# Tuning a helical minibinder against a copper amine oxidase N-terminal domain-containing protein

The target was a copper amine oxidase N-terminal domain-containing protein, possibly just one domain of it, and the starting design was a 91-residue minibinder.

Target: MKTKFAFLVCMIFMFVFSSTSNAATSVRVVVSGKDVTEQYKPLMVKGVVFVPADAFNATPDLKFGFAPGTIDKLIIYESNEKTVYFTVGNSKVNFDDTTIKAKNPPFIKNKITYVPLRLVAQTFDCVVNWDQKTKTVHIKRK

Starting design: MLSKEELRELIEKLKKKLKTSKQRRKFIKVMRKAMRKQGASVVDRGFLHAAINSKDDPERKKKYLDEFVKVLKKNPEIRKKFLKLAKKYGV

Computed backbone of the complex, before any changes:
């Protein structure tokens, strides 16, 4: 009786607290000339654009890896020239032989890992352009 | 084959031999190429980089080292290349 009642309350509680925020995002993402917003829906958090971590797979010569298990969700980006890695929720970002502090660390929402777009783009010498009129961010490799 | 502990100690010795950023980049570049040829994933290559270069706290550094040791133990051809290259640095 208690377990069935607790299960029912837990289901109602989970339903009530479920994120129903499916509000249409106004931000679009174009990678190398291709609009990928429907596949890689961005988020704007405190004026910072975040994208799904694998959105950079649409960028030539950039490889993405995600190790969620034993390293507390390690995020890896690799080009021919460099490797960048960091952990979800950790403000420390490792570039090859240097470390920087990110004000906006990666996070997980609804099973999607989000990374701060400009930070990742800058570490790989991507060109990032914001079009205010269309609320679109354009990313491409130099 | 070397044990997990022996590989860990060898990697720590190697890190002491790779004192400059240039030496570390060169070692990693050669190993990444070999690992790609053997079909290693981006994640596996990331563990190589993290094991050699990590500036994180001691607990994360140990975890990255242990993950790369797993890569070496599971991949004989990668392990052979790693040991051969480490020998060139006096390890």
């Amino acid at each position: 009786m208690k377990t069935k009642f607790a299960f029912l309350v837990c289901m109602i509680f989970m339903f009530v607290f479920s994120s129903t925020s499916n509000a249409a995002t106004s931000v679009r993402v174009v990678v190398s000339g291709k609009d990928v917003t429907e596949q890689y829906k961005p988020l704007m958090v405190k004026g910072v654009v975040f994208v799904p971590a694998d959105a950079f797979n649409a960028t030539p010569d950039l490889k993405f890896g995600f190790a969620p298990g034993t390293i507390d969700k390690l995020i890896i980006y690799e080009s021919n020239e460099k490797t960048v890695y960091f952990t979800v929720g950790n403000s420390k970002v490792n570039f090859d032989d240097t470390t920087i502090k990110a004000k906006n660390p990666p996070f997980i929402k609804n099973k999607i890992t989000y990374v701060p777009l400009r930070l990742v783009a800058q570490t790989f010498d991507c060109v990032v352009n914001w079009d205010q009129k269309t609320k679109t961010v354009h990313i491409k490799r130099k | 084959m070397l044990s997990k502990e022996e590989l860990r100690e060898l990697i720590e010795k190697l890190k002491k031999k790779l004192k400059t950023s240039k030496q570390r980049r060169k070692f990693i570049k050669v190993m990444r190429k070999a690992m790609r040829k053997q079909g290693a994933s981006v994640v596996d290559r990331g563990f190589l980089h993290a094991a050699i270069n990590s500036k994180d706290d001691p607990e994360r550094k140990k975890k990255y080292l242990d993950e790369f040791v797993k890569v070496l133990k599971k991949n004989p051809e990668i392990r052979k290349k790693f040991l051969k290259l480490a020998k060139k640095y006096g390890v």

The design lay across the target's strands and neighbouring loops. In binder helix 3, V42, V43, F47 and A50 covered a largely nonpolar surface that included target G65, A67, L74, I76 and Y85, while H49 reached target D96. Binder R32 and R36 in helix 2 joined R45 in helix 3 in forming salt bridges to target E78. From helix 4, Y64 rested against target I71, L74 and Y85.

All structures and outcomes here were computed, and none was confirmed by experiment. Every mutation was made in the binder and compared with the best design so far.

## Trial 1: R45→P

R45 lay against target E78 and formed a salt bridge with it. With proline there, predicted affinity decreased sharply, and no reliable placement of the binder emerged. Proline lacks both the charge and a backbone NH, so it probably disturbed helix 3 as well as removing the ion pair.

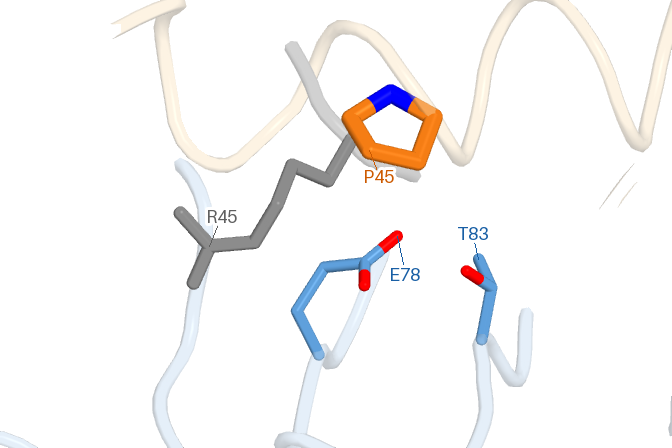
R45→P near target E78 and T83, with the old side chain gray, the new one orange and target residues blue. Here and below, any dashes link polar atoms that lie close in one sampled model; the discussion ignores those that don't recur across predictions.

## Trial 2: K55→I

K55, in the loop after helix 3, only grazed target K92, N94, D97 and T99. Isoleucine brought a predicted loss. It made no lasting contact, and binder D56 lost its hydrogen bond to target N94, while binder Y64 left target Y85. A branched hydrocarbon may suit this polar edge poorly.

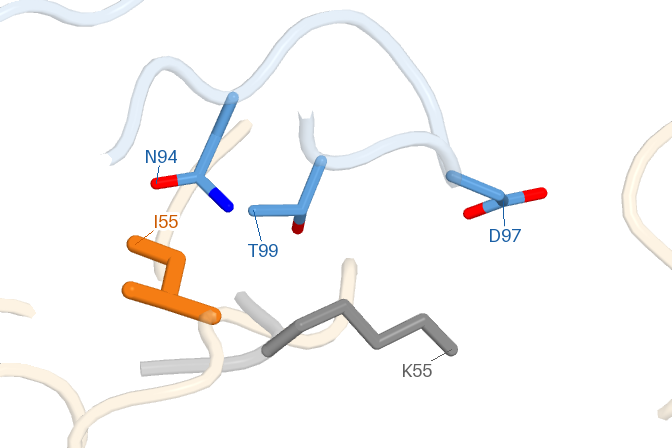
K55→I beside target N94, D97 and T99.

## Trial 3: K55→V and R60→M

Alongside K55, this trial changed R60 in helix 4, which lightly brushed target T87 and N90. Computed binding went down steeply, leaving the binder's position uncertain. Both mutations exchanged a positive charge for a nonpolar group near polar target residues, but their effects cannot be separated.

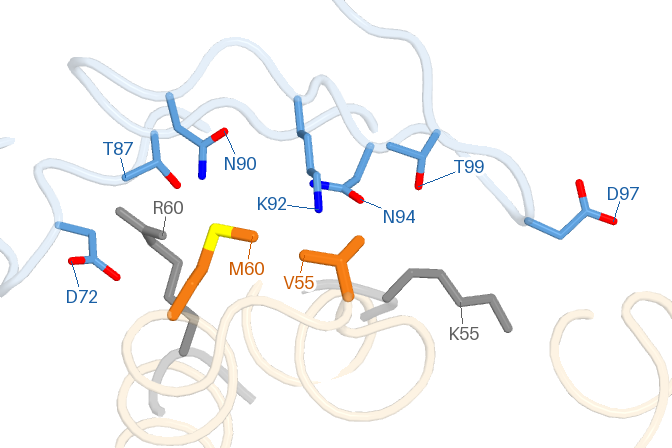
K55→V and R60→M with target D72, T87, N90, K92, N94, D97 and T99.

## Trial 4: H49→Y

H49 touched target T83 and D96, hydrogen-bonding to both the backbone and side chain of D96. With tyrosine, predicted affinity increased, and Y49 was carried forward. It kept T83 and the backbone bond and now also lay against target Y85. Contact between the aromatic rings probably outweighed the lost side-chain bond.

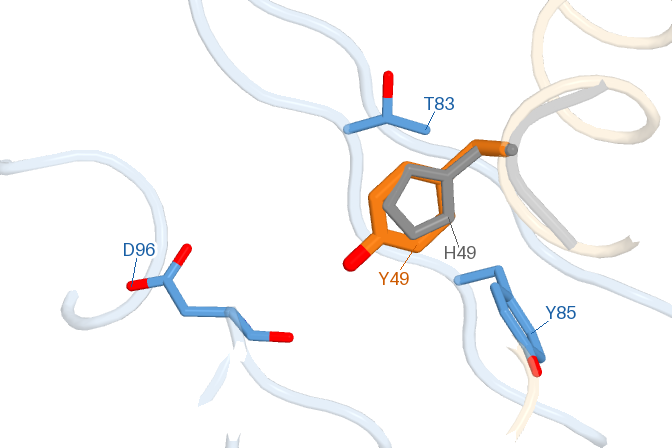
H49→Y among target T83, Y85 and D96.

## Trial 5: V42→E and K55→G

V42 sat against target K63, F64, G65 and I76, while K55 now skimmed target Y85, N94, D97 and T98. The pair gave a large predicted loss and no dependable model of the complex. Glutamate may have been costly to bury, and glycine may have loosened the loop.

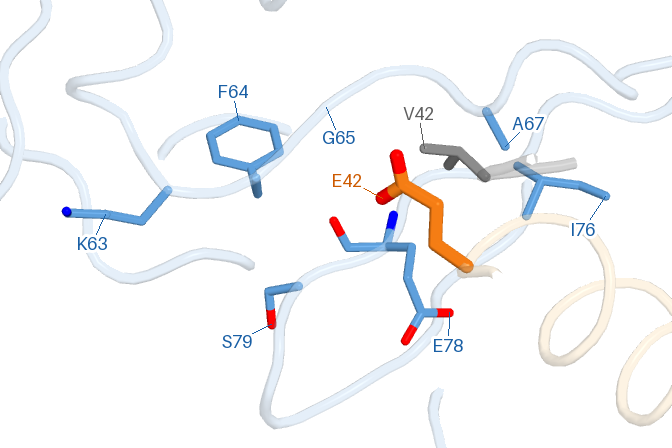
V42→E with target K63, F64, G65, A67, I76, E78 and S79.

## Trial 6: K55→N

This time the lightly engaged K55 became a neutral polar residue. The predicted effect was negative. N55 made only glancing contact with target K92, N94 and T99. Since polarity alone did not replace lysine, its positive charge near target D97 may matter.

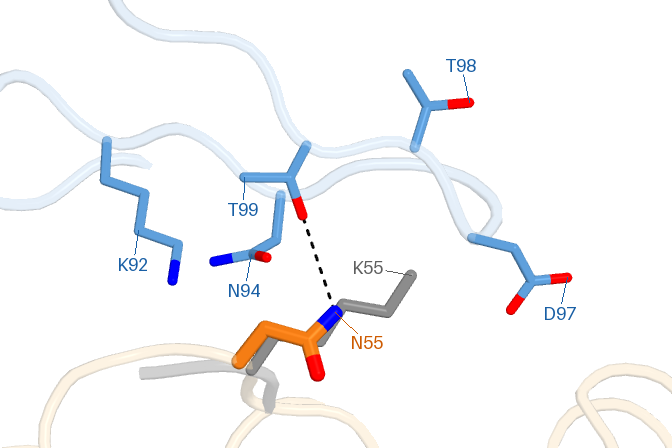
K55→N near target K92, N94, D97, T98 and T99.

## Trial 7: V43→F

V43 nestled against target G65 and I76. Phenylalanine was predicted to be very harmful, and the binder could not be placed with confidence. Glycine's lack of a side chain lets a partner approach the strand closely, and a large ring probably did not fit that space.

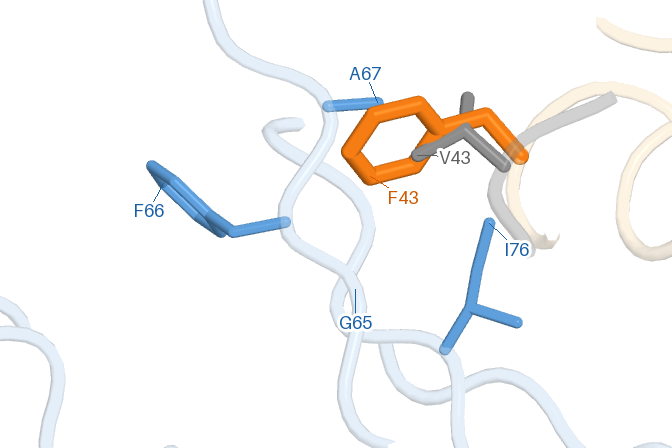
V43→F over target G65, F66, A67 and I76.

## Trial 8: F47→N and S54→V

F47 leaned on target L74, and S54 hydrogen-bonded to target Y85. Computed binding fell a long way, with no trustworthy arrangement of the two proteins. Asparagine offers little nonpolar surface to a leucine, and valine has no hydroxyl for the bond. Either could have been responsible.

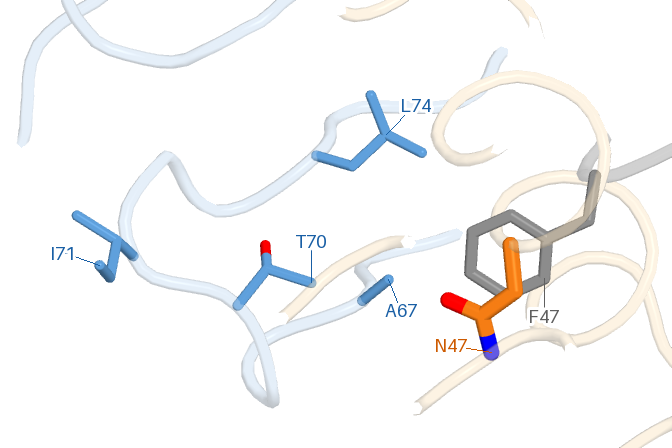
F47→N facing target A67, T70, I71 and L74.

## Trial 9: R25→L and V42→I

R25 in helix 2 had no persistent target contact, whereas V42 sat against target K63, F64, G65 and I76. Predicted affinity decreased greatly. L25 touched target D96, and I42 kept valine's partners while adding target E78. Placing hydrocarbon beside these carboxylates, or crowding the strands, may have been costly, but neither mutation was tested alone.

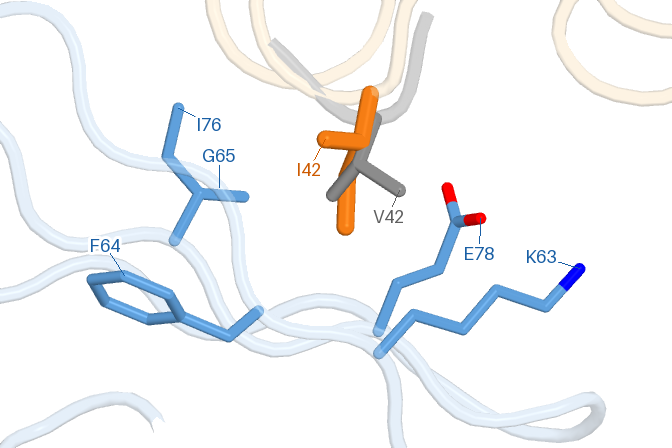
V42→I against target K63, F64, G65, I76 and E78.

## Trial 10: R25→K

Here the unengaged R25 kept its charge as lysine. The mutation was predicted to be roughly neutral and was not kept. K25 formed a salt bridge with target D96, and binder Y64 gained contact with target D72. However, binder S21 and R32 lost hydrogen bonds to target D97 and the S79 backbone, respectively, so the changes may have cancelled.

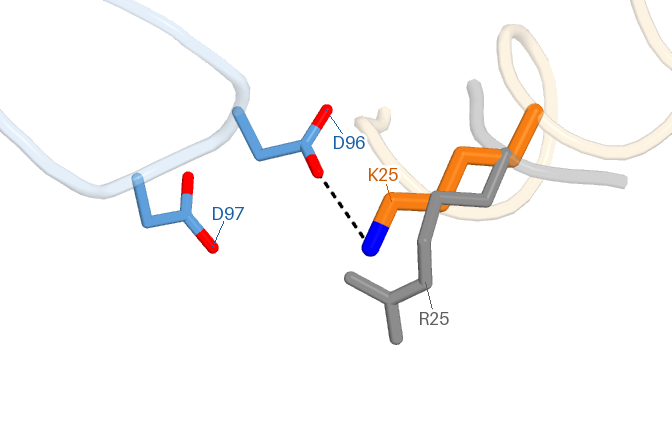
R25→K near target D96 and D97.

## Trial 11: K55→D

This mutation reversed the charge of K55, which still skimmed target Y85, N94, D97 and T98. A large predicted loss followed. D55 hydrogen-bonded to target Y85, and binder D56 paired with target K92. But binder S54 and D56 lost their own bonds to Y85, and binder R60 lost its salt bridge to target D72. Aspartate fared worse than either neutral single substitution, consistent with repulsion from target D97.

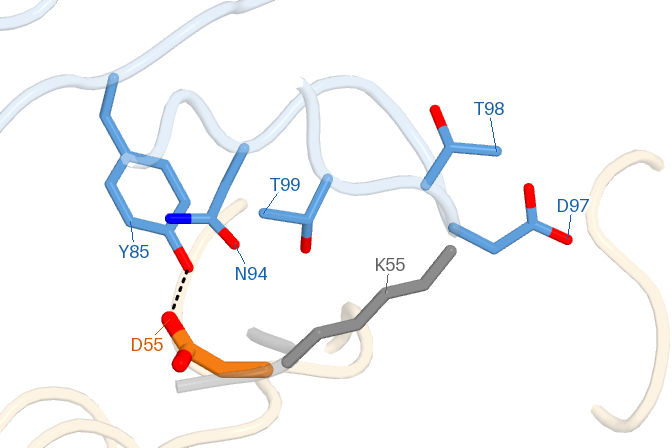
K55→D with target Y85, N94, D97, T98 and T99.

## Trial 12: V43→E

Glutamate replaced the valine lying against target G65 and I76. The predicted effect was strongly negative. E43 touched target G65 and F66 and hydrogen-bonded to the F66 backbone, but it no longer met I76, and binder R32 lost its bond to the target N80 backbone. Together with the phenylalanine result, this suggests a site for a small nonpolar side chain.

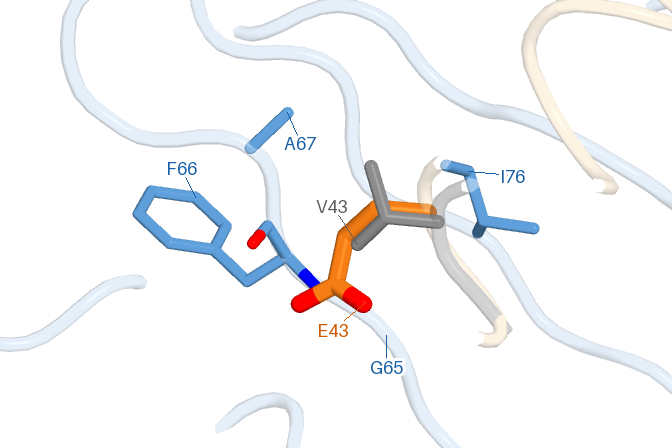
V43→E over target G65, F66, A67 and I76.

## Trial 13: A50→I

A50 presented its methyl group to target Y85. Isoleucine was predicted to be helpful and joined Y49 in the best design so far. I50 met the same ring, plausibly covering more of it. That apparently outweighed losses elsewhere: binder V42 against target I76, R45 against target E78, and the S54 hydrogen bond to target Y85.

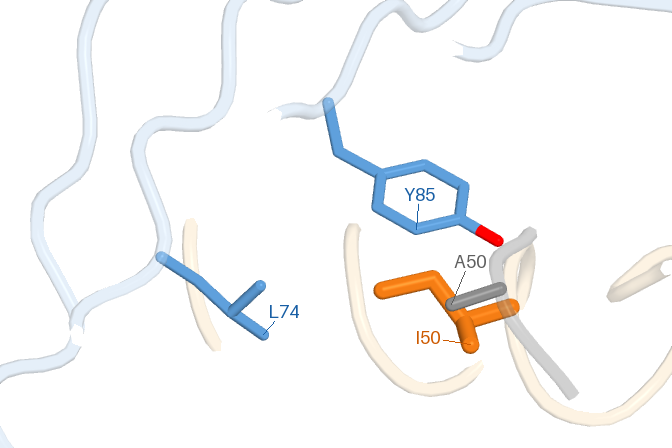
A50→I beside target L74 and Y85.

## Trial 14: R32→N

R32 lay along target E78, formed a salt bridge with it and hydrogen-bonded to the target S79 backbone. With asparagine, computed binding went far down. The binder adopted a different position, in which N32 hydrogen-bonded to target Y85. Arginine's reach and charge had probably helped fix the original orientation.

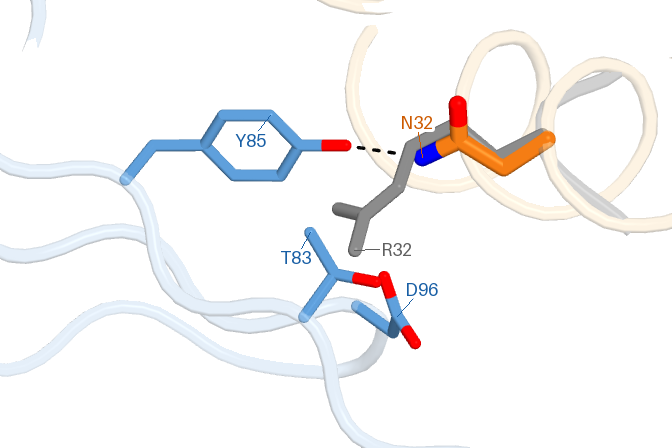
R32→N with target T83, Y85 and D96, the old binder laid onto the new pose.

## Trial 15: I50→L and E67→Q

I50 rested on target Y85, and E67 in helix 4 was only just in reach of target I71. Predicted affinity decreased. L50 touched target L74 as well as Y85, while Q67 had no consistent partner. These contacts do not explain the drop or show which mutation caused it.

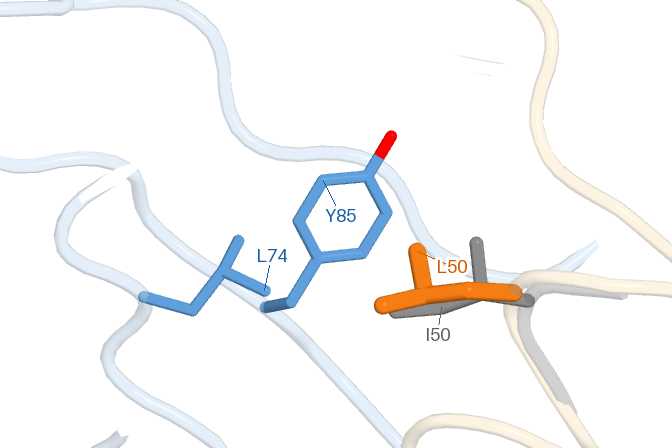
I50→L beside target L74 and Y85.

## Trial 16: F47→Y and K63→A

F47 lay against target A67 and L74, and the binder's K63, in helix 4, touched target I71. The pair gave a predicted gain, and both were carried forward. Y47 and A63 kept those partners, while binder E59 newly met target I71 and binder Y64 met target D72. Shortening the lysine may have let helix 4 settle against this target loop, though the added hydroxyl could also have contributed.

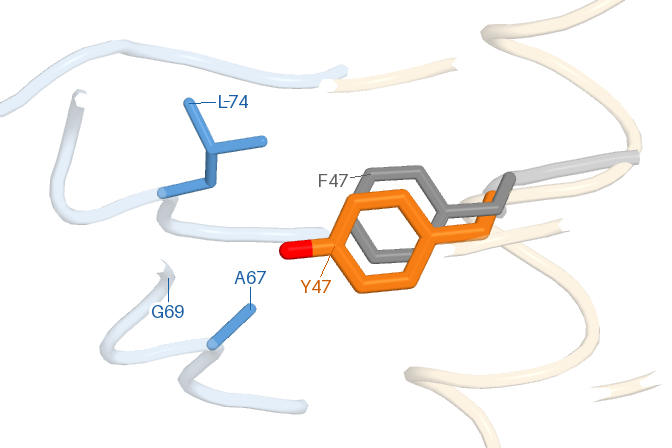
F47→Y with target A67, G69 and L74.

## Trial 17: Y49→H and E67→K

Y49 lay against target T83 and Y85, while E67 brushed target G69 and T70. The combination was predicted to be very harmful. H49 left Y85 and returned to target D96, and K67 remained peripheral. Binder D56 gained a salt bridge to target K92, but binder Y47 and Y64 lost target A67 and I71, respectively. The result agrees with trial 4, although the charge reversal may share the blame.

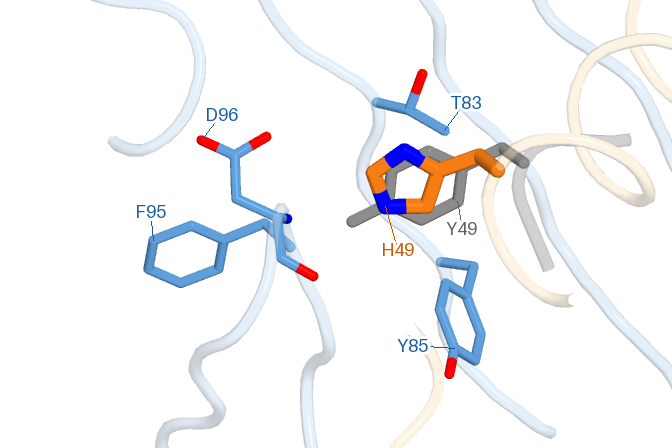
Y49→H among target T83, Y85, F95 and D96.

## Trial 18: Y49→L and E59→N

Y49 again started against target T83 and Y85, and E59 rested on target I71. Computed binding dropped substantially. L49 kept tyrosine's partners, but N59 hardly reached I71. Binder N53 gained a hydrogen bond to the target D96 backbone, and binder Y47 lost target A67. Leucine may be a poor substitute for a ring, though the shorter residue 59 could also account for the loss.

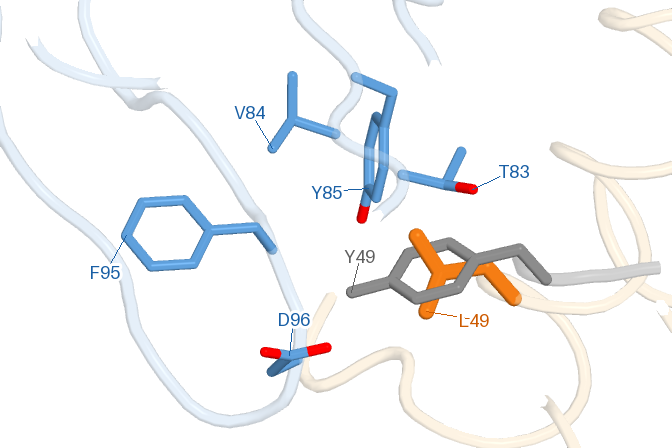
Y49→L with target T83, V84, Y85, F95 and D96.

## What this target wants from a binder

The best design overall came from trial 16 and carried F47→Y, H49→Y, A50→I and K63→A. Its predicted binding was far better than that of the starting design, and its interface was modelled with confidence.

Final design: MLSKEELRELIEKLKKKLKTSKQRRKFIKVMRKAMRKQGASVVDRGYLYIAINSKDDPERKKAYLDEFVKVLKKNPEIRKKFLKLAKKYGV

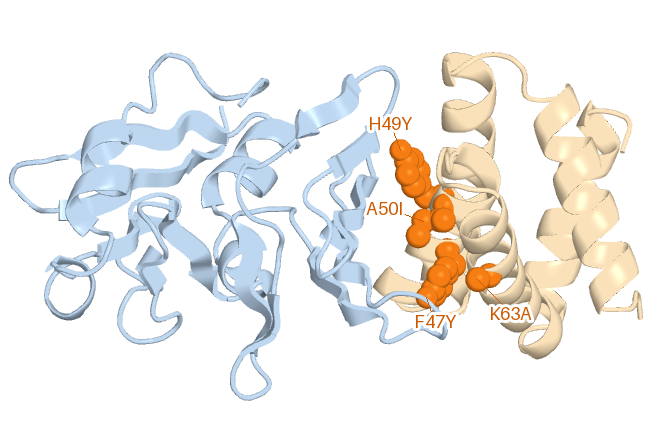
The whole final complex, with the target pale blue, the binder pale orange and side chains that differ from the start as orange spheres.

The predictions favor a helix 3 closely fitted to the target's strands. Binder positions 42 and 43 suited compact valines near target G65, with the clearest evidence at 43, where both a ring and an acid brought large predicted losses. Position 47 appeared to suit an aromatic residue over target A67 and L74. Around target Y85, tyrosine at binder 49 and isoleucine at 50 each gave a predicted gain of their own.

At the edges, the predictions favor keeping binder R32 and R45 at target E78, where R36 also formed a salt bridge, and lysine at binder 55 near target D96 and D97. In the final helix 4, E59, A63 and Y64 surrounded target I71, and R60 paired with target D72, though none of these positions was tested alone.

The models argue against proline at binder 45, bulk or negative charge at 43, a short neutral residue at 32 and an acid at 55. They also caution against chasing individual polar contacts, since several designs gained a hydrogen bond or salt bridge while their predicted affinity decreased.